The target was a DUF5615 domain-containing protein from Nitrospirota.

Target sequence: MRLYLDESVSVALAPVLRQHGMDCLTAREAGSLGATDEFQLSFAAREHRALFTHDTRDFLRLADAWNEAHRTHSGILLAHQVSLRELILRFRAFLLRYHTTDFSNQVLWLPPPLESK

Starting minibinder sequence: SVYEALGLSPSDRAVFVGMAYRALFGNQPPEQALYNLYVFAGGTEEELAEFMEEGLRVYERYKARAAGLSEEERQRLAEEFAREIAEIIARLKQ

A model of the two together, with the target as the first chain:
Amino acid sequence: MRLYLDESVSVALAPVLRQHGMDCLTAREAGSLGATDEFQLSFAAREHRALFTHDTRDFLRLADAWNEAHRTHSGILLAHQVSLRELILRFRAFLLRYHTTDFSNQVLWLPPPLESK
Amino acid sequence: SVYEALGLSPSDRAVFVGMAYRALFGNQPPEQALYNLYVFAGGTEEELAEFMEEGLRVYERYKARAAGLSEEERQRLAEEFAREIAEIIARLKQ
């Protein structure tokens, strides 16, 4: 899976996710620190990367705006703010659940709501 | 309106309706789409289980009506669906 980690995400997540075989790019590495959410989503979409963020409401609004404008993205992944350890566990579970899934134009939560049932 | 009771501005109401449209006519898993609506409207984890139970029942009723619609009919159905979902959220927040 190819990921873009936006400015809200700890840069420490990327090396760990790379150890699990993910192609991660951080906002810092992309040179997009301080860029708007619109710019970051545009960048991730051009790079064919799903965007991961903790800025949940802002990206829900942005996803709707893109849909209304008939623009496409490679997926938006959301999680509430939690520890790095918990994020790693959530990403491992996500990869097991979604083997070879196209996330285009989807907004998905880590973890999925009520999955533990 | 129910949207005013939830504290949604007119622009955020439009976003909420758009998200409801994508829940019915898009490719998102239903639970994910309903959770997006719930979080956007200010829902809390405390009431999430009850919301999801009621929300999935409402979703299934509207999804059964979703086939063969014109774009105008889709928009109207999405507005009805969004309103019912918002009413559940507003009630649970009381």

All structures described here were computer models, and the binding outcomes were predicted from them rather than measured.

## Trial 1: Tyr35→Leu

Tyr35, on the binder's third helix, hydrogen-bonded to the target's His80 and lay against its Trp109 and Pro113. Tyr35→Leu was likely a major setback. Leucine kept only Trp109, and the binder's Gln32, Leu48 and Met52 lost contacts with the target's Pro113–Leu114 stretch. The broad ring had probably helped seat that loop.

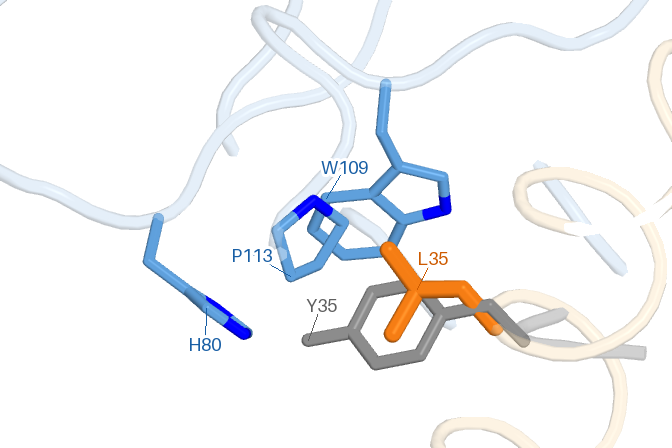
Tyr35→Leu beside the target's His80, Trp109 and Pro113, with the old side chain gray, the new one orange and target residues blue. Throughout, dashed lines are the polar contacts of just the one model drawn; only those that persist from model to model count as bonds in the text.

## Trial 2: Glu45→Asp

Glu45, on the binder's fourth helix, only grazed the target's His80. For the Glu45→Asp variant, predicted affinity held steady. The shorter acid found no lasting partner, but there had apparently been little to lose. The starting design remained the incumbent, the best design so far.

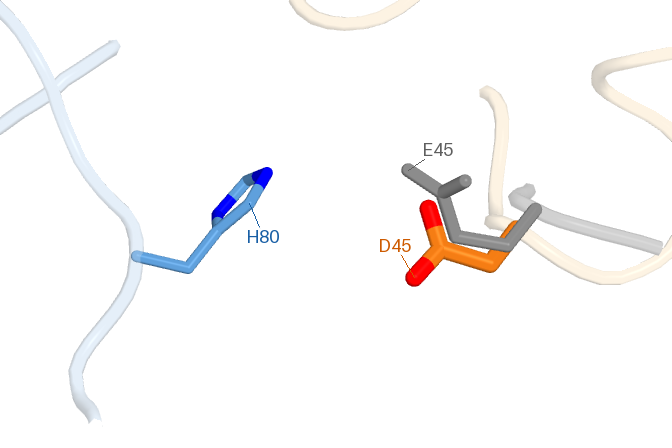
Glu45→Asp near the target's His80.

## Trial 3: Asn36→Tyr

The binder's Asn36, in helix 3, rested on the target's Leu60 and hydrogen-bonded to its Trp109. In silico, the Asn36→Tyr variant's affinity fell far below the incumbent's. Tyrosine instead met the target's Val107 and bonded to its backbone, while the binder shifted and its Arg22, Gln28 and Gln32 each lost a contact. The ring was probably too bulky for the original fit.

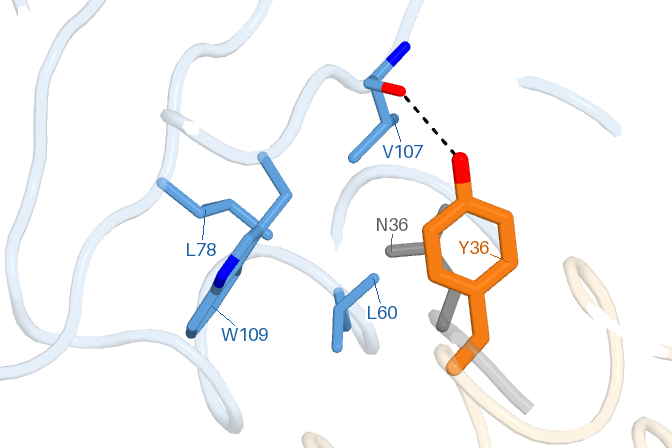
Asn36→Tyr among the target's Leu60, Leu78, Val107 and Trp109.

## Trial 4: Glu31→Asn

Glu31, also in the binder's helix 3, brushed the target's Pro113. Swapping in asparagine was expected to make binding no different. Asn31 hydrogen-bonded to the Pro113 backbone and touched the target's Glu115, but the binder's Leu48 and Met52 lost contacts with the same loop. Gains and losses may have cancelled.

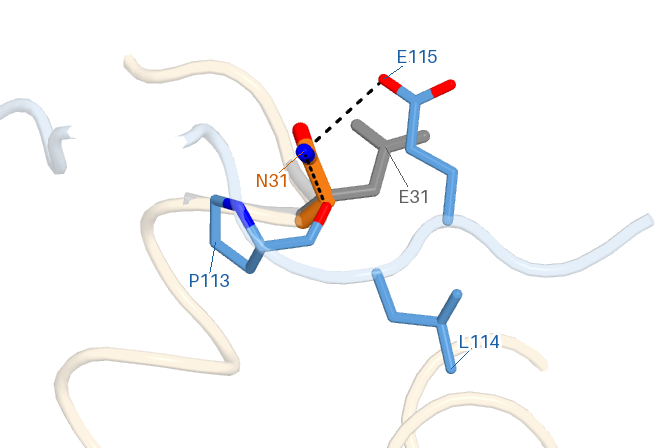
Glu31→Asn beside the target's Pro113, Leu114 and Glu115.

## Trial 5: Val15→Ile

Val15, on the binder's second helix, sat against the target's Asp64. The Val15→Ile mutation severely compromised predicted affinity. Isoleucine kept that contact and also reached the target's Arg61, so no missing contact explained the drop. Even one extra carbon may have crowded this meeting of helices.

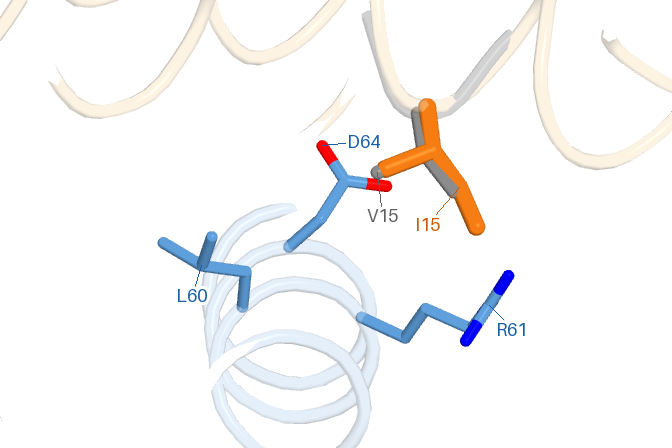
Val15→Ile facing the target's Leu60, Arg61 and Asp64.

## Trial 6: Met19→Lys

One turn along, the binder's Met19 made only glancing contact with the target's Leu60 and Asp64. Met19→Lys was likely a large step backward. Lysine lay against Leu60 and hydrogen-bonded to its backbone. That bond may not have repaid the cost of drawing a charged group out of water and placing it beside a hydrophobic residue.

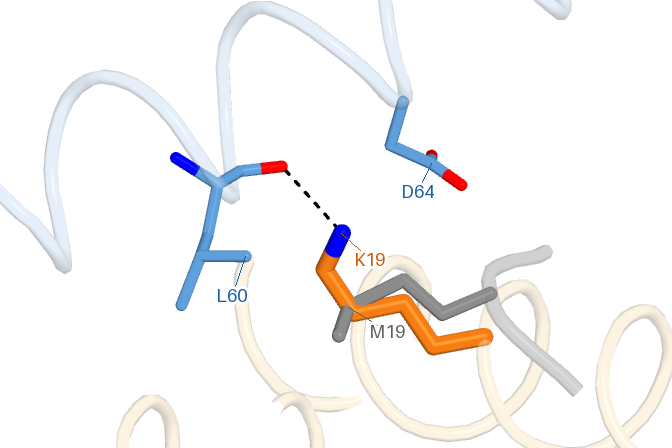
Met19→Lys near the target's Leu60 and Asp64.

## Trial 7: Asp12→Trp

Asp12, in the binder's helix 2, formed salt bridges with the target's Arg57 and Arg61. For the Asp12→Trp variant, computed affinity declined sharply. The indole lay against Arg61, which gained contact with the binder's Val15 but lost it with Phe40. A bulky, neutral ring was presumably a poor substitute for a compact carboxylate between positive charges.

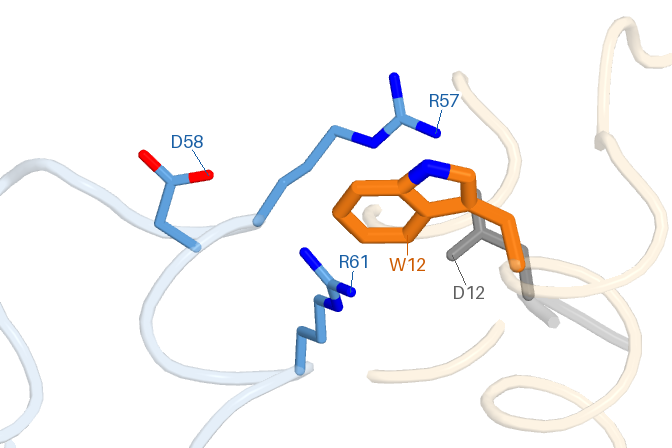
Asp12→Trp beside the target's Arg57, Asp58 and Arg61.

## Trial 8: Val15→Trp

This mutation put the largest side chain in place of the binder's Val15, which leaned on the target's Asp64. In silico, the variant's affinity dropped far below the incumbent's. No reliable bound arrangement emerged, so its contacts could not be read. A shortage of room would account for both this result and isoleucine's.

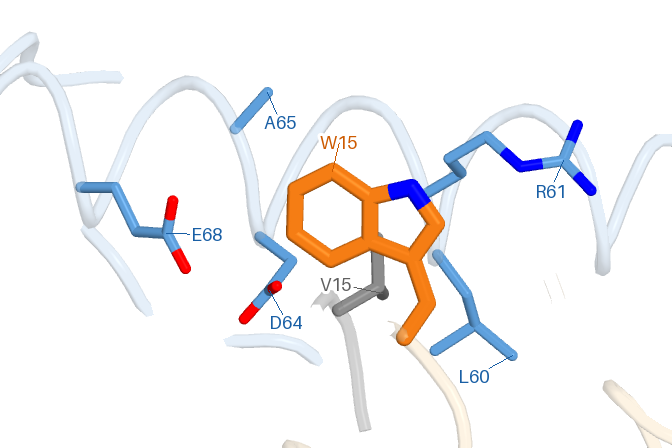
Val15→Trp with the target's Leu60, Arg61, Asp64, Ala65 and Glu68.

## Trial 9: Asp12→Glu

Here the binder's Asp12, partner to the target's Arg57 and Arg61, was lengthened by one carbon with its charge intact. The change was predicted to make binding much weaker. The salt bridges survived, but the binder's Phe40 moved from Arg61 to Arg57, and its Leu48 left the target's Leu114. Charge alone was evidently insufficient. As with tryptophan, a larger side chain seemed to disturb the packing around the arginines.

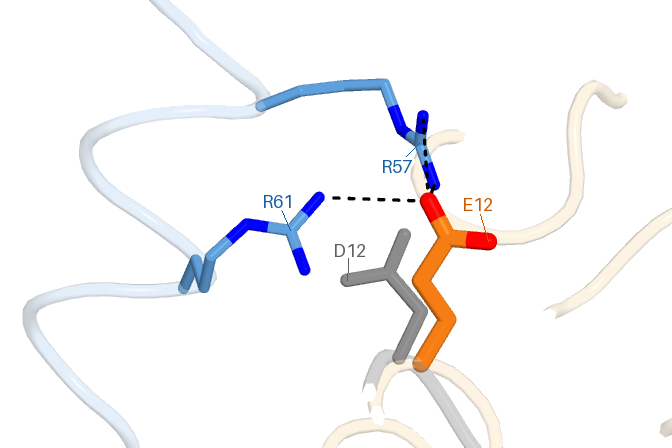
Asp12→Glu facing the target's Arg57 and Arg61.

## Trial 10: Val15→Leu

Leucine, which branches farther from the backbone than valine, replaced the binder's Val15 opposite the target's Asp64. The mutation greatly reduced modelled affinity. Leu15 met the target's Arg57 and Leu60 instead, the binder shifted, and its Asp12 lost the salt bridge to Arg61. Isoleucine, tryptophan and leucine all pointed to a space too tight for anything larger than valine.

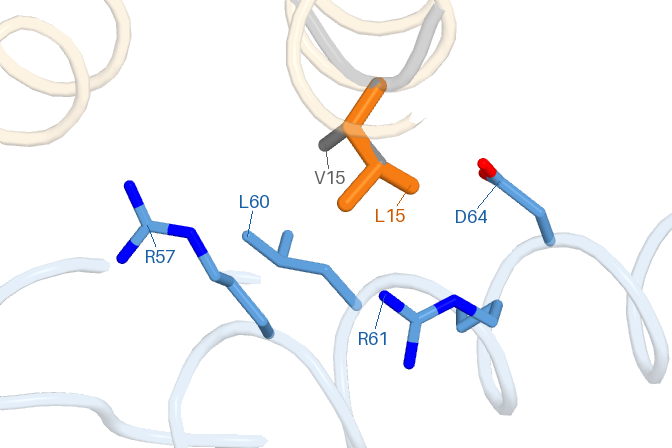
Val15→Leu near the target's Arg57, Leu60, Arg61 and Asp64, with the old binder superimposed on the new pose.

## Trial 11: Phe40→Glu

The binder's Phe40, in helix 3, pressed against the target's Leu60 and Arg61, while its backbone hydrogen-bonded to Arg57. Phe40→Glu was likely a severe setback. The modelling gave no trustworthy placement for this variant. Although an acid might seem suited to nearby arginines, the site probably needed a ring to cover Leu60 and the hydrocarbon stem of Arg61.

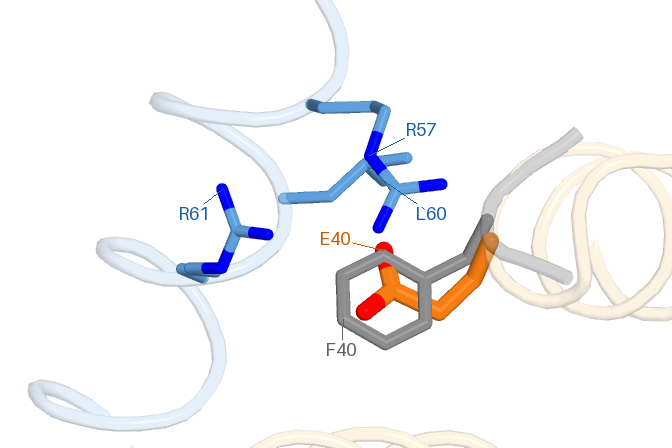
Phe40→Glu near the target's Arg57, Leu60 and Arg61, with the variant superimposed on the earlier design's pose.

## Trial 12: Gly18→Arg

Gly18, in the binder's helix 2, had no side chain and scarcely reached the target's Asp64 and Glu68. For the Gly18→Arg variant, predicted affinity improved. Arginine formed salt bridges with both acids and lay along Glu68. Elsewhere, the binder's Glu45 gained a hydrogen bond to the target's His80, while Leu48 lost the target's Leu114. A long, positive side chain probably suited this acidic patch, and replacing glycine may also have steadied the helix. This variant became the incumbent.

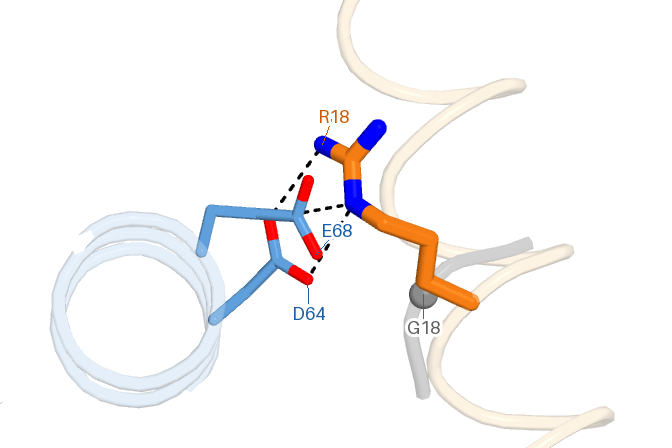
Gly18→Arg opposite the target's Asp64 and Glu68.

## Trial 13: Glu60→Arg

The binder's Glu60, in helix 4, had no persistent contact with the target. In silico, the Glu60→Arg variant's affinity was on par with that of the Arg18 incumbent. Arginine found no partner either, although the binder's Val39 now touched the target's His80. The charge reversal probably lay too far from the interface to matter, and it was not kept.

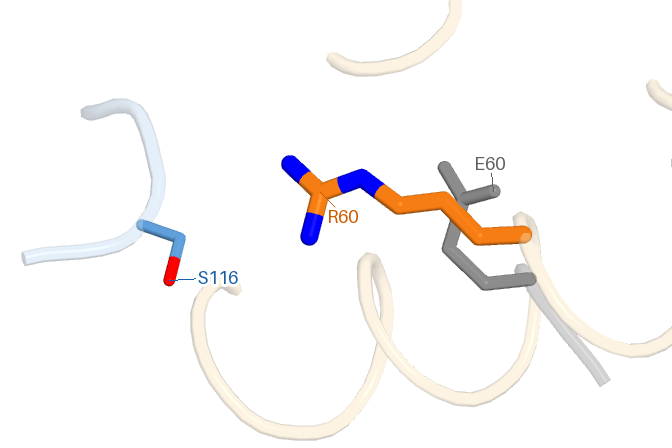
Glu60→Arg with the target's Ser116.

## Trial 14: Val39→Phe

Val39, in the binder's helix 3, rested on the target's Trp109. Adding Val39→Phe to the incumbent was predicted to make binding much tighter. The ring contacted both Trp109 and the target's His80, probably filling space that valine had left empty. The binder's Pro29, Glu31 and Gln32 also engaged the target's Tyr98. Meanwhile, the binder's Tyr35 lost His80 and Pro113, and Met52 lost Leu114, suggesting that those contacts were replaceable. The new incumbent carried both Arg18 and Phe39.

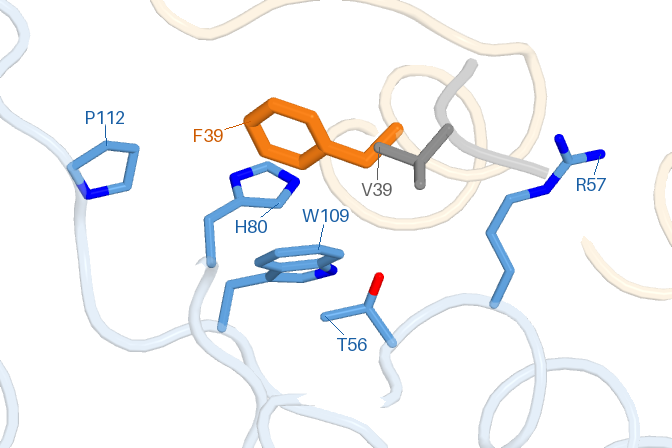
Val39→Phe among the target's Thr56, Arg57, His80, Trp109 and Pro112.

## Trial 15: Ala49→Gln

Ala49, on the binder's helix 4, lay just within reach of the target's Leu114. The Ala49→Gln mutation left predicted affinity essentially unchanged. Glutamine made no firmer contact, and the binder's Gln28 lost its hydrogen bond to the target's Val107 backbone. At this edge, the longer side chain could probably point into water. Alanine stayed.

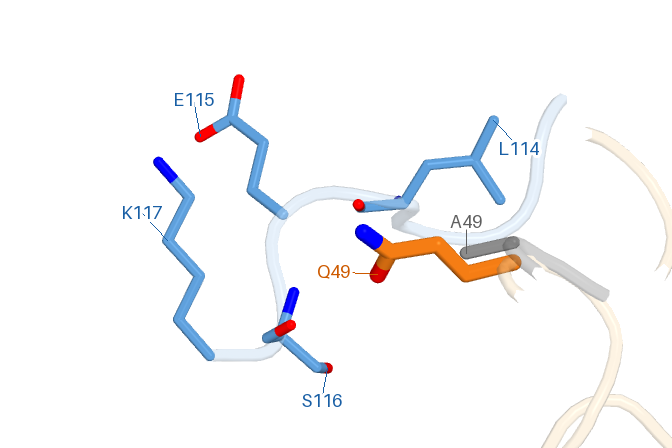
Ala49→Gln near the target's Leu114, Glu115, Ser116 and Lys117.

## Trial 16: Arg22→Tyr

The binder's Arg22, in helix 2, formed a salt bridge with the target's Asp64 and touched its Asn67. Arg22→Tyr was likely a wash. Tyrosine gave up the salt bridge but lay against Asn67 and hydrogen-bonded to it. That may have been an even trade, especially with the binder's Arg18 available to pair with Asp64. The incumbent kept Arg22.

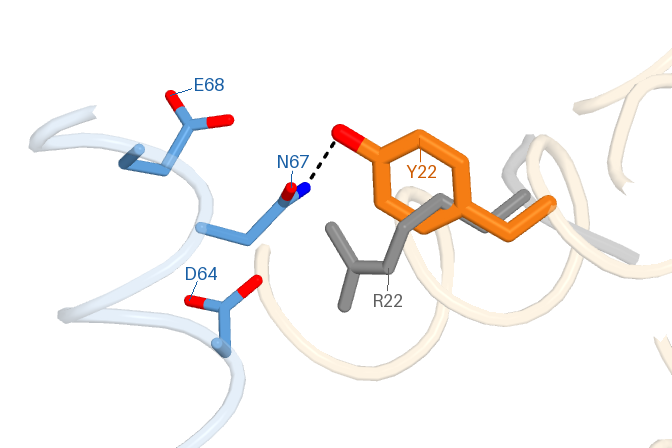
Arg22→Tyr beside the target's Asp64, Asn67 and Glu68.

## Trial 17: Asn36→Gln

In the incumbent, Asn36 touched the target's Leu60 and hydrogen-bonded to its Trp109 and Val107 backbone. For the Asn36→Gln variant, modelled affinity held steady. Glutamine kept Leu60 and the Val107 bond but lost the Trp109 bond. Tyrosine had lost that bond too, on an earlier design, so its penalty more plausibly came from bulk. Asparagine was retained.

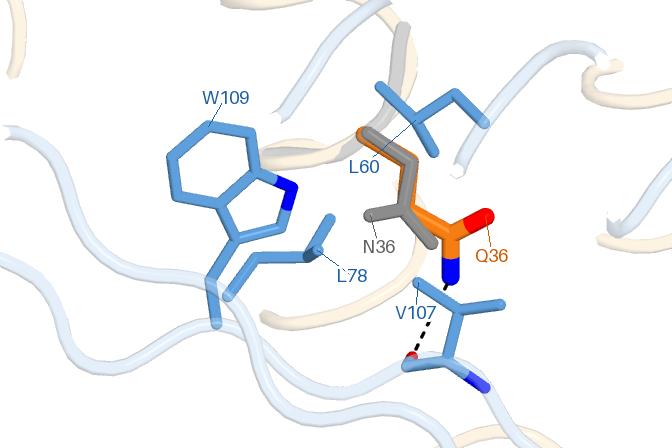
Asn36→Gln among the target's Leu60, Leu78, Val107 and Trp109.

## Trial 18: Glu31→Phe

By now, the binder's Glu31 formed a salt bridge with the target's Arg97 and a hydrogen bond with its Tyr98. In silico, the Glu31→Phe variant's affinity matched the incumbent's. Phenylalanine abandoned both and settled against the target's Leu114. Like the earlier asparagine, it suggested an adaptable position with several comparable options. The mutation was not kept.

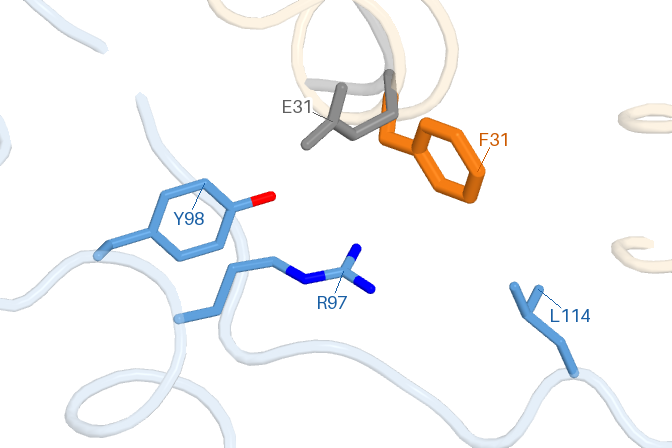
Glu31→Phe near the target's Arg97, Tyr98 and Leu114.

## The final design and what the target wants

The best design combined Gly18→Arg and Val39→Phe. It had a confidently modelled interface and was predicted to bind far better than the starting design.

Final sequence: SVYEALGLSPSDRAVFVRMAYRALFGNQPPEQALYNLYFFAGGTEEELAEFMEEGLRVYERYKARAAGLSEEERQRLAEEFAREIAEIIARLKQ

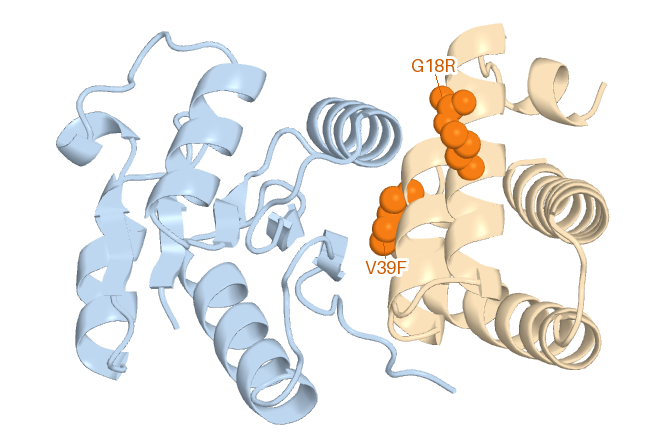
The final complex, with the target pale blue, the binder pale orange and the side chains that differ from the start as orange spheres.

Along binder helix 2, the predictions favored matching both the charge and the spacing of the target's helix: a short aspartate at 12 for Arg57 and Arg61, a compact valine at 15, and an arginine at 18 for Asp64 and Glu68.

Along helix 3, they favored aromatic rings at binder positions 35 and 39 around the target's Trp109, and at 40 over its Leu60. Position 36 suited an amide able to bond to the target's Val107 backbone. The binder's Gln32 contacted the target's Tyr98, Leu108 and Trp109, but its importance went untested.

Binder positions 22, 31, 45, 49 and 60 tolerated the substitutions tried, with no predicted gain. The predictions argued against enlarging residues 12 or 15, placing a bulky ring at 36, removing the ring at 35, or putting charge beside the target's Leu60 from positions 19 or 40.